Nanobody mutations at the interface with a Pararhodobacter head-tail joining protein

The target is a head-tail joining protein from Pararhodobacter, possibly a single domain of it: MTSVFDGMATRLAGVFGAPDILWLPEGLAPLTVPSIFRMVPVEMADETGEPVLGLAPVWRVPRNKDWARNPQRGDRIQLPDGRIYRLTWVQSSGSPAEDRFLHCALEEAT

The starting binder is a 121-residue nanobody, numbered sequentially along its chain: QVQLQESGGGLVQAGGSLRLSCAASGRTLSNYIVGWFRQAPGKEREFVAAIVWSNGVTNYADSVKGRFTISRDNAKNTVYLQMNSLKPEDTAVYYCAAIDISSTYNEYAYWGQGTQVTVSS

In silico complex, binder last:
């Protein structure tokens, strides 16, 4: 039963003041988007090839059908502290209850 | 609360340059994203350029990238759009607009009255 938990993050982001993250879409007007930024563990290899956990930045954002388009590779986001990331990959969630989310892999923008 | 007034429009020959200004009154723009939009007759209003006031980060429509530059002057509470290498398809009414960065609303809330730019061939 994932539908209840999948919807809570969206409601909390919209109702209880999730961090103000700016979406800077390529070619379109920037918007503030209620959403979640996290550093998540990912498996990497150290200098000897052994698996270790690293941290990767991700952006999870509820879909909004009023947008001209969804976030896509190449777009940027700006965090409230001024840090800027670029979207490298965007996928829908793997569950019907989470179809309302986009999961965006990020890289630091310089 | 925020009032926006555009100026600097006019007639210019293709290949020429023009600078638009958007003066804000009522409040400082420190917490705003300020942008330029344009609308040609019979067409939908389209995004041109925007600047995040606090740190100067900019975004441009693909059709103007490399030709137009948005900038700000904190002391004058004013945003500029420098338009170079103008083309006839740049002919439109240009509007200044603003949105508070603390807003969860997805639309620009404050709009100027517009200034006409006409590019002759």

The site centres on a target loop running from P25 to P30, flanked by strand residues L22, L24, L31 and T32, with R76, Q78 and I84 alongside. At the start, the binder's framework and CDR2 cover the loop, CDR2 extends to R76 and Q78, and CDR3 lies along T32 and P34. Nothing here is measured in a laboratory, so every structure and outcome is a computed prediction. Each candidate is built on the incumbent, the best design up to that point, and compared with it.

Predicted binding after N55→T and N59→L, both in CDR2, is far worse than that of the incumbent. In the starting design, N55 hydrogen-bonds to target Q78. N59 rests against target L24 and P30 while hydrogen-bonding to R76 and the backbone of P25 and L28. The candidate has no reliable pose. Leucine cannot make those side-chain hydrogen bonds, a plausible cause, although the threonine may contribute.

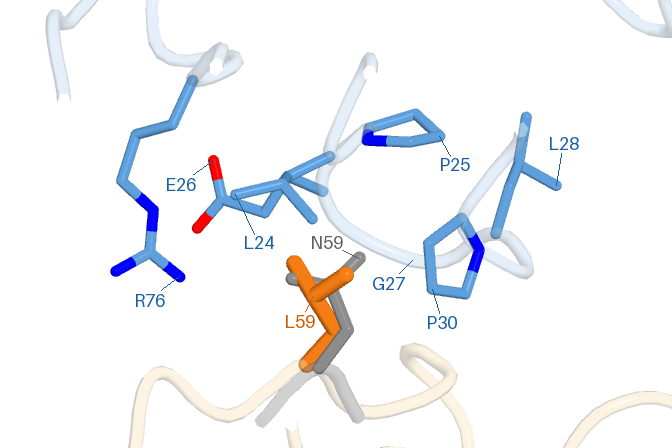
N59→L among target L24, P25, L28, P30 and R76, with the old side chain gray, the new one orange and target residues blue. In every panel, a dashed line is a polar contact in that particular model; some don't hold up in repeat predictions, and the text doesn't count them.

The candidate with N31→T and I33→L in CDR1 and A109→P in CDR3 behaves as an improved binder in the model. The pose shifts toward the target's N-terminal segment. L33 keeps target P30 but trades L22 for F5, and P109 lies against F5 and G7 where alanine had no stable contact. Binder F37 and A97 also meet F5, while I101 loses its backbone hydrogen bond to target T32. Position 31 stays out of steady contact. Burying the aromatic F5 may explain the gain, but no mutation is isolated. All three carry forward.

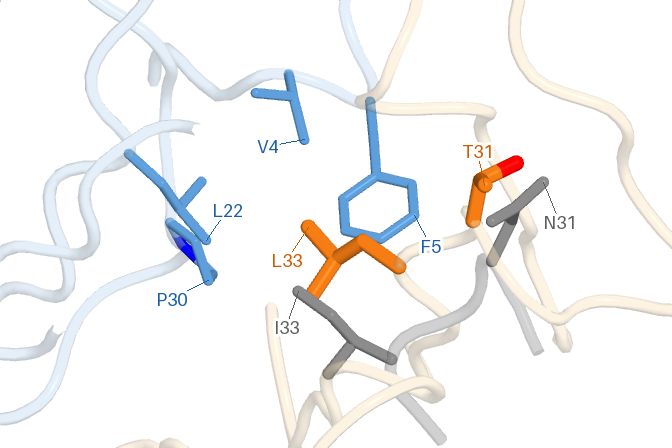
I33→L and N31→T, shown with target V4, F5, L22 and P30.

For T58→V in CDR2 and Y105→W in CDR3, the model indicates impaired binding. Position 58 still hydrogen-bonds to target R76 through its backbone, and tryptophan leans on target R11 as tyrosine did. These unchanged contacts do not explain the decline.

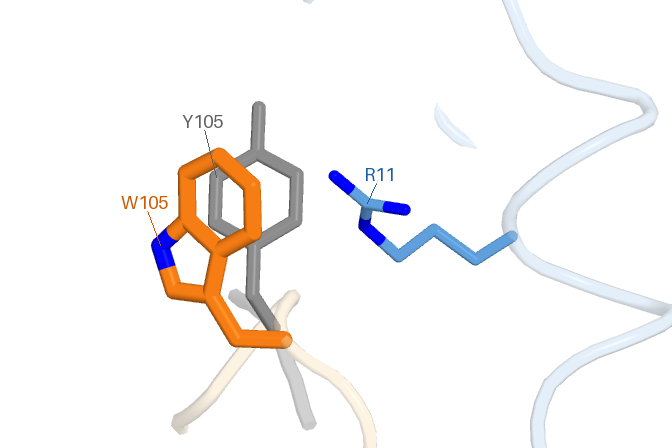
Y105→W beside target R11.

With V52→I and N59→R in CDR2 and T104→L in CDR3, the nanobody is expected to bind much worse. No dependable pose emerges. In the incumbent, V52 only grazes target L22 and Q78, and T104 makes a backbone hydrogen bond to target R11. Arginine at 59 is polar, but it is much longer than asparagine and would bring a positive charge near target R76, so it probably suits that position poorly.

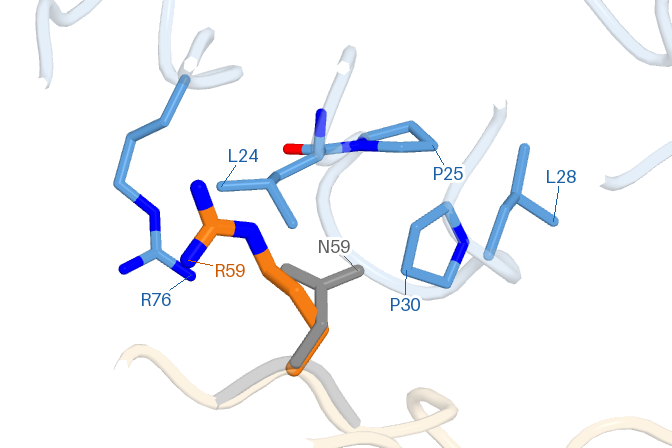
N59→R overlaid on the earlier pose, with target L24, P25, L28, P30 and R76.

N59→M, together with T104→H and P109→L in CDR3, greatly weakens predicted binding. The model cannot place this candidate with confidence. Methionine lacks the amide that ties N59 to the target loop, and leucine replaces the proline that sat against target F5 and G7. Position 59 is again the main suspect, though its effect cannot be separated from the others.

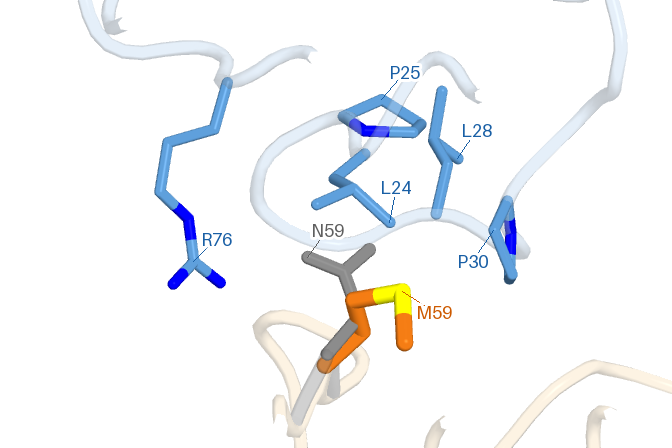
N59→M with target L24, P25, L28, P30 and R76.

For V34→I in CDR1, the affinity prediction is flat. Both side chains only brush target F5, so the added methylene appears to buy nothing. Binder T104 loses its backbone hydrogen bond to target R11 at no evident cost. V34 stays.

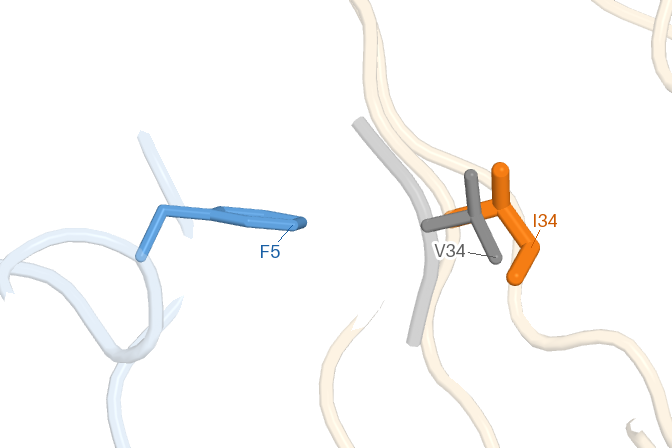
V34→I near target F5.

Modelled binding after N55→D in CDR2 is better than that of the incumbent. Aspartate keeps the hydrogen bond to target Q78, and a carboxylate may be a stronger acceptor for the glutamine amide. The pose also shifts. Binder L33 and F37 leave target F5, and Y60 loses a backbone hydrogen bond to G27, while F37, F47 and N59 regain target A29, G27 and P30 respectively. The gain belongs to this one mutation, whether it acts locally or by reseating the binder on the loop. D55 carries forward.

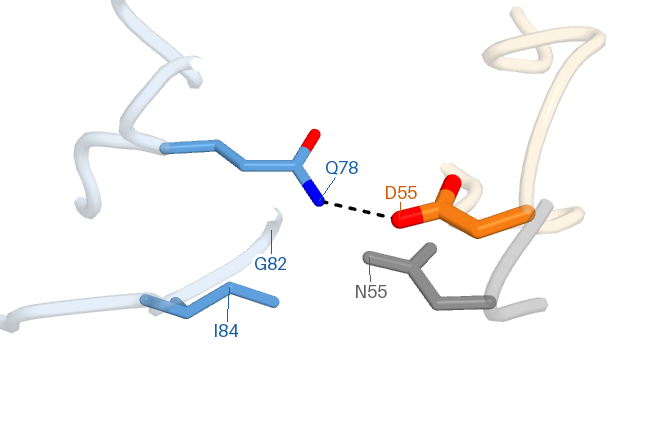
N55→D with target Q78, G82 and I84.

The candidate with V52→F in CDR2 and I99→Y and Y105→I in CDR3 behaves as a severely compromised binder in the model. It finds no trustworthy pose. V52 and I99 were marginal contacts, the latter near target P30, L31 and T32, and aromatic rings may not fit there. Isoleucine also removes the ring of Y105, which lay against target P19, T32 and P34. Either crowding or lost packing could be responsible.

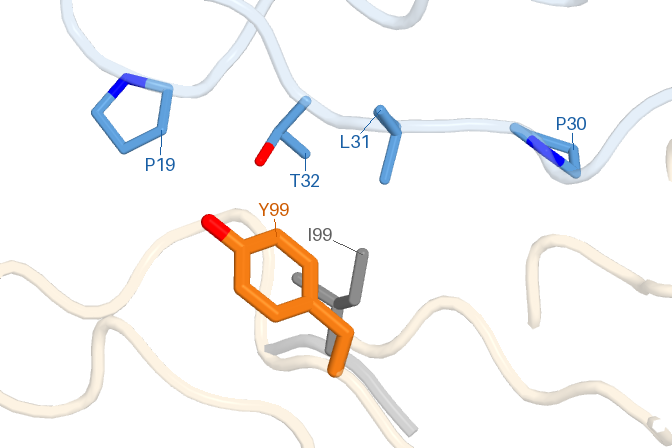
I99→Y overlaid on the earlier pose, with target P19, P30, L31 and T32.

For I101→L, T104→I and Y108→R, all in CDR3, the model indicates heavily impaired binding. The nanobody adopts a different pose. L101 meets target I36 and R38 instead of L22 and T32, and I104 meets target W89 and H103 in place of a backbone hydrogen bond to T32. Y108 covered target A29, P30 and L31 and hydrogen-bonded to the P30 backbone, whereas R108 ends up near the like-charged target R100. Losing the tyrosine may release CDR3 from the loop, but it is not tested alone.

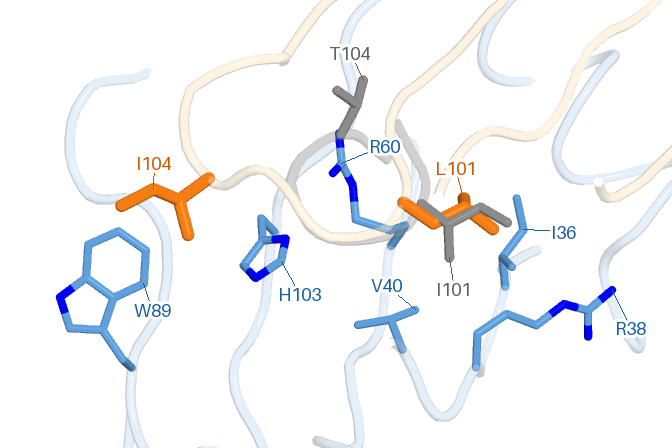
I101→L and T104→I in superimposed binders, with target I36, R38, W89 and H103.

With I101→V alone, the nanobody is expected to bind about the same. Valine contacts target L22 and T32 just as isoleucine does, which suggests that the extra carbon contributes little. The incumbent keeps I101.

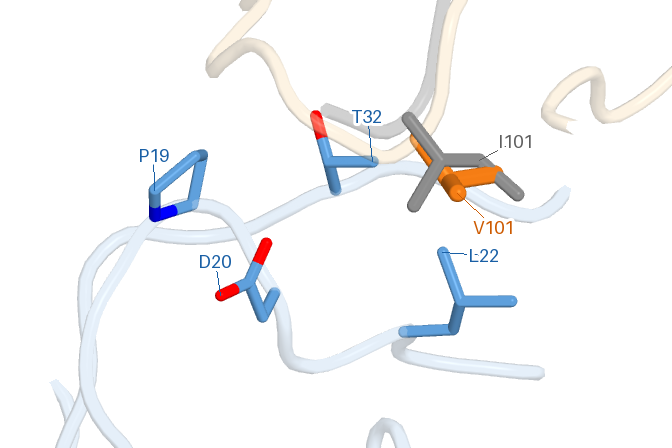
I101→V with target P19, D20, L22 and T32.

I99→R and S103→D in CDR3 strengthen predicted binding. Where isoleucine only skimmed the target, arginine hydrogen-bonds to T32 and the P30 backbone. Position 103 remains peripheral, moving from target P19 toward T32. Binder Y60 and I101 recover backbone hydrogen bonds to target G27 and T32, and N106 gains contact with L31. In exchange, F37 and F47 give up target A29 and G27, and Y105 loses a backbone bond to T32. A long hydrogen-bond donor plausibly suits this stretch, but the aspartate and the rearrangement may share the credit. Both mutations carry forward.

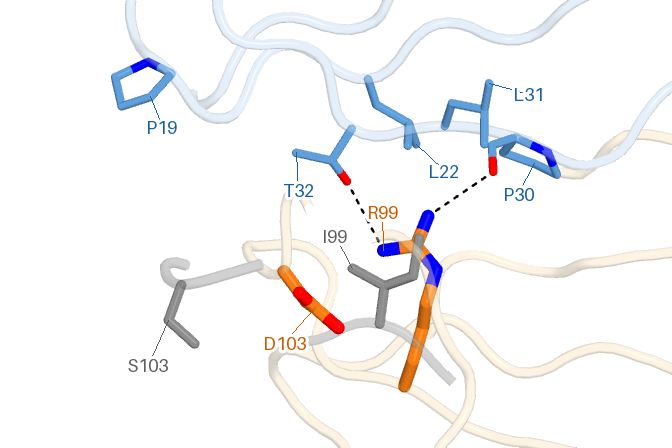
I99→R and S103→D with target P19, L22, P30, L31 and T32.

For L33→F in CDR1 with I101→W and T104→D in CDR3, the affinity prediction is sharply down. The aromatics do add contacts: F33 reaches target L22 as well as P30, and W101 reaches L22, L79 and P80. However, D104 loses the threonine's contact with target P34, binder N59 comes off P30, and R99 loses its bond to the P30 backbone. The added bulk may disturb the fit, and a carboxylate is a poor partner for a proline ring.

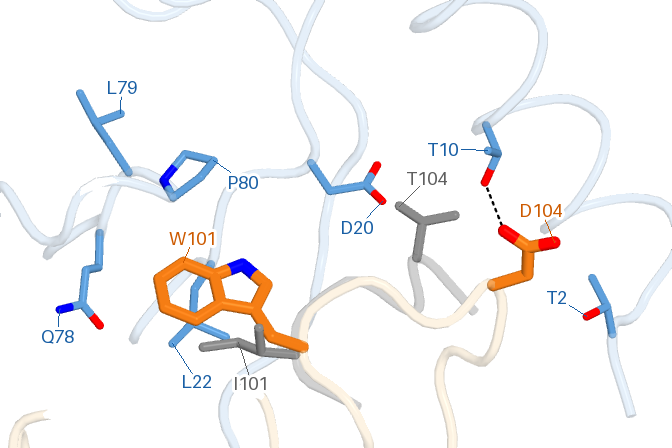
I101→W and T104→D in superimposed binders, with target D20, L22, L79 and P80.

Predicted binding after S102→T in CDR3 is on par with that of the incumbent. Serine sits at the fringe of target D20 and T32, and threonine only brushes D20, so its methyl group seems to find nothing useful. S102 stays.

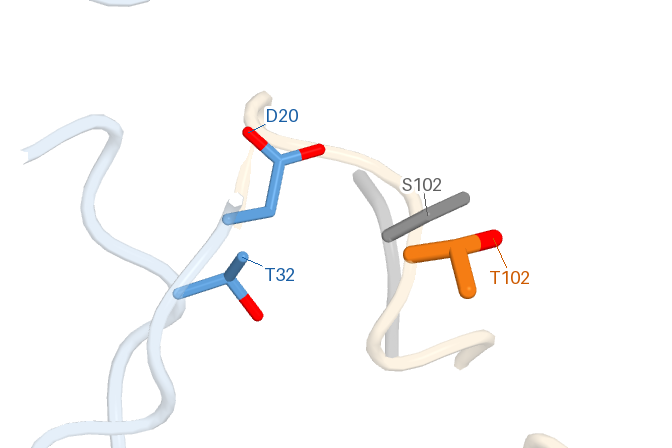
S102→T near target D20 and T32.

The candidate with S30→N in CDR1 and D100→L in CDR3 behaves in the model as a binder equivalent to the incumbent. Neither position holds a steady contact before or after. Binder R99 loses its bond to the target P30 backbone, which suggests that this bond is dispensable. Neither mutation is kept.

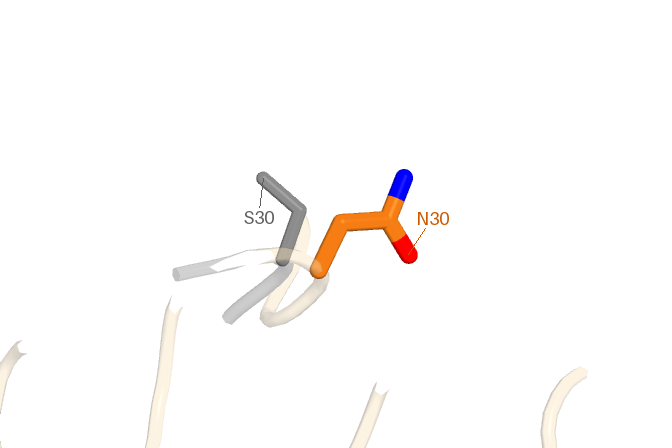
S30→N, with no target residue close enough to be drawn.

For S102→G, the model indicates essentially unaltered binding. Glycine keeps the same slight contact with target D20 and T32. Together with the threonine result, this suggests that the side chain at 102 matters little. The incumbent stands.

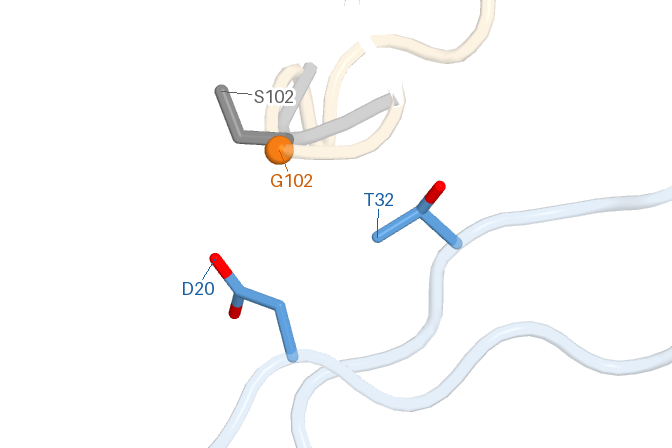
S102→G near target D20 and T32.

With I101→V, now alongside R99 and D103, the nanobody is again expected to bind about the same. In this pose the position hydrogen-bonds to target T32 through its backbone, which valine does equally well. I101 stays.

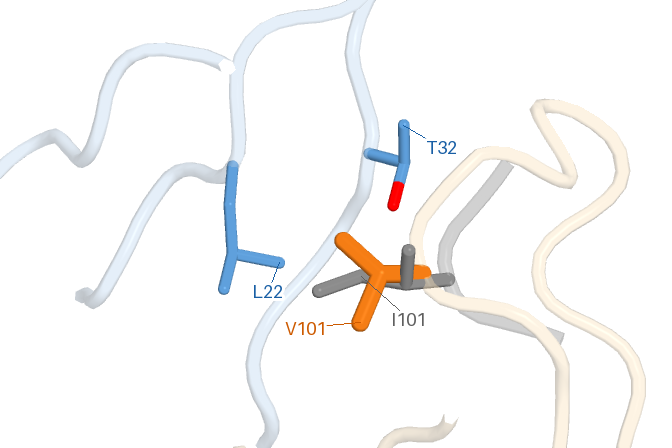
I101→V with target L22 and T32.

A50→M in CDR2, with R99→K and T104→I in CDR3, weakens predicted binding. M50 and I104 keep their predecessors' contacts with target P30 and P34. Lysine makes neither of arginine's hydrogen bonds and only grazes target L31. Binder L33 moves from target P30 to L22, and N106 loses its bond to the T32 backbone. The missing hydrogen bonds or crowding around P30 could contribute, but the candidate does not separate them.

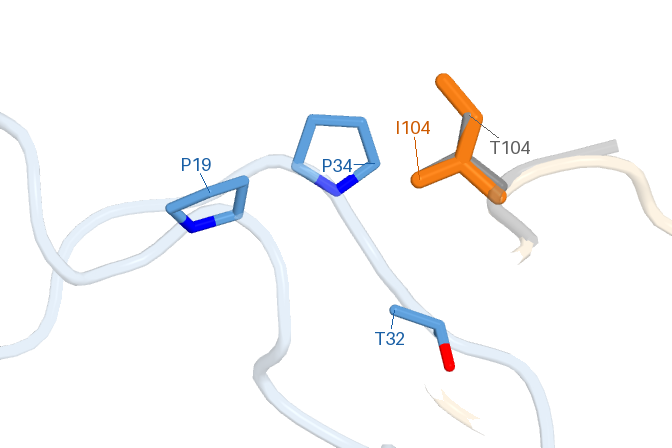
T104→I with target P19, T32 and P34.

For N59→Y in CDR2 and N106→L in CDR3, the affinity prediction is far down. No credible pose remains. Tyrosine is probably too large for the place N59 occupies between target L24 and P30. Leucine cannot supply a side-chain hydrogen bond where N106 lay against target L31 and T32 and bonded to the T32 backbone. Either change could be costly.

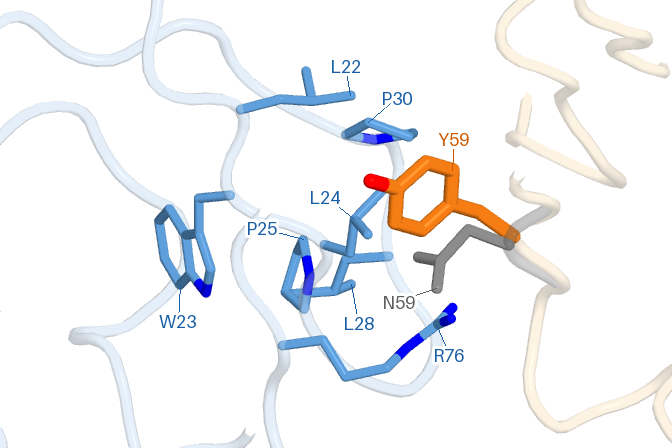
N59→Y overlaid on the earlier pose, with target L24, P25, L28, P30 and R76.

Modelled binding after R99→M and D103→H in CDR3 is on par with that of the incumbent. Methionine exchanges arginine's hydrogen bonds for packing against target L31, and histidine stays peripheral, near target D20. Binder L33, F37 and F47 gain target L22, A29 and G27, while Y60 and I101 lose their backbone bonds. Nonpolar contact apparently compensates, so arginine is not essential and its loss alone may not explain the lysine candidate. The incumbent is retained.

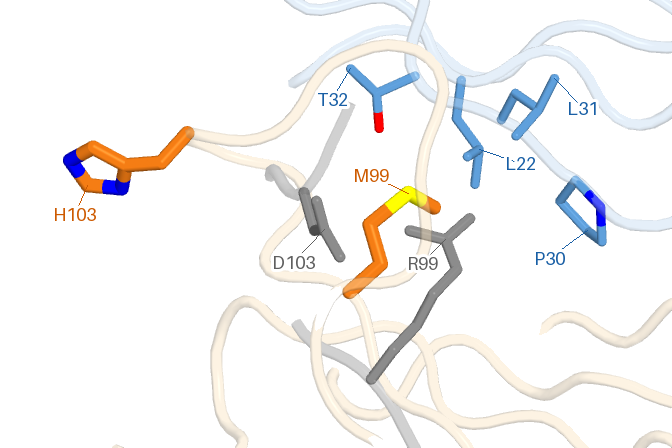
R99→M and D103→H with target L22, P30, L31 and T32.

The best design overall carries N31→T, I33→L, N55→D, I99→R, S103→D and A109→P. It has a confidently modelled interface and is predicted to bind far better than the starting nanobody. Its sequence is: QVQLQESGGGLVQAGGSLRLSCAASGRTLSTYLVGWFRQAPGKEREFVAAIVWSDGVTNYADSVKGRFTISRDNAKNTVYLQMNSLKPEDTAVYYCAARDISDTYNEYPYWGQGTQVTVSS

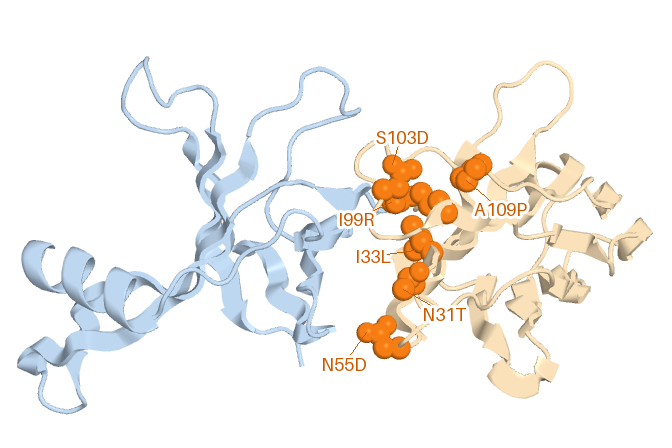
The final complex, with the target pale blue, the binder pale orange and side chains that differ from the start as orange spheres.

The predictions favor a binder that surrounds target P30 with nonpolar side chains, here L33, F47 and A50, and hydrogen-bonds to the backbone on either side. Binder position 59 appears to need a compact amide that bridges the target loop and R76. Every candidate with leucine, arginine, methionine or tyrosine there loses its pose, although each carries other mutations. Nearby, aspartate at 55 against target Q78 is the only gain isolated to one mutation. Binder V57 covers target I84, and the backbones of T58 and Y60 engage R76 and G27.

In CDR3, the predictions favor a long, flexible side chain at 99, either arginine bonding to target T32 or methionine against L31. Isoleucine or valine serves at 101, and 102 accepts any of the small residues tried. T104 against target P34 and N106 along L31 and T32 are best kept, as are Y105 and Y108, since every candidate replacing one of them fares worse, always in combination. Contact with target F5 appears optional. The changes to avoid are replacing N59, adding several bulky residues around target L22 and P30, and giving up a fitted hydrogen bond with nothing gained in return.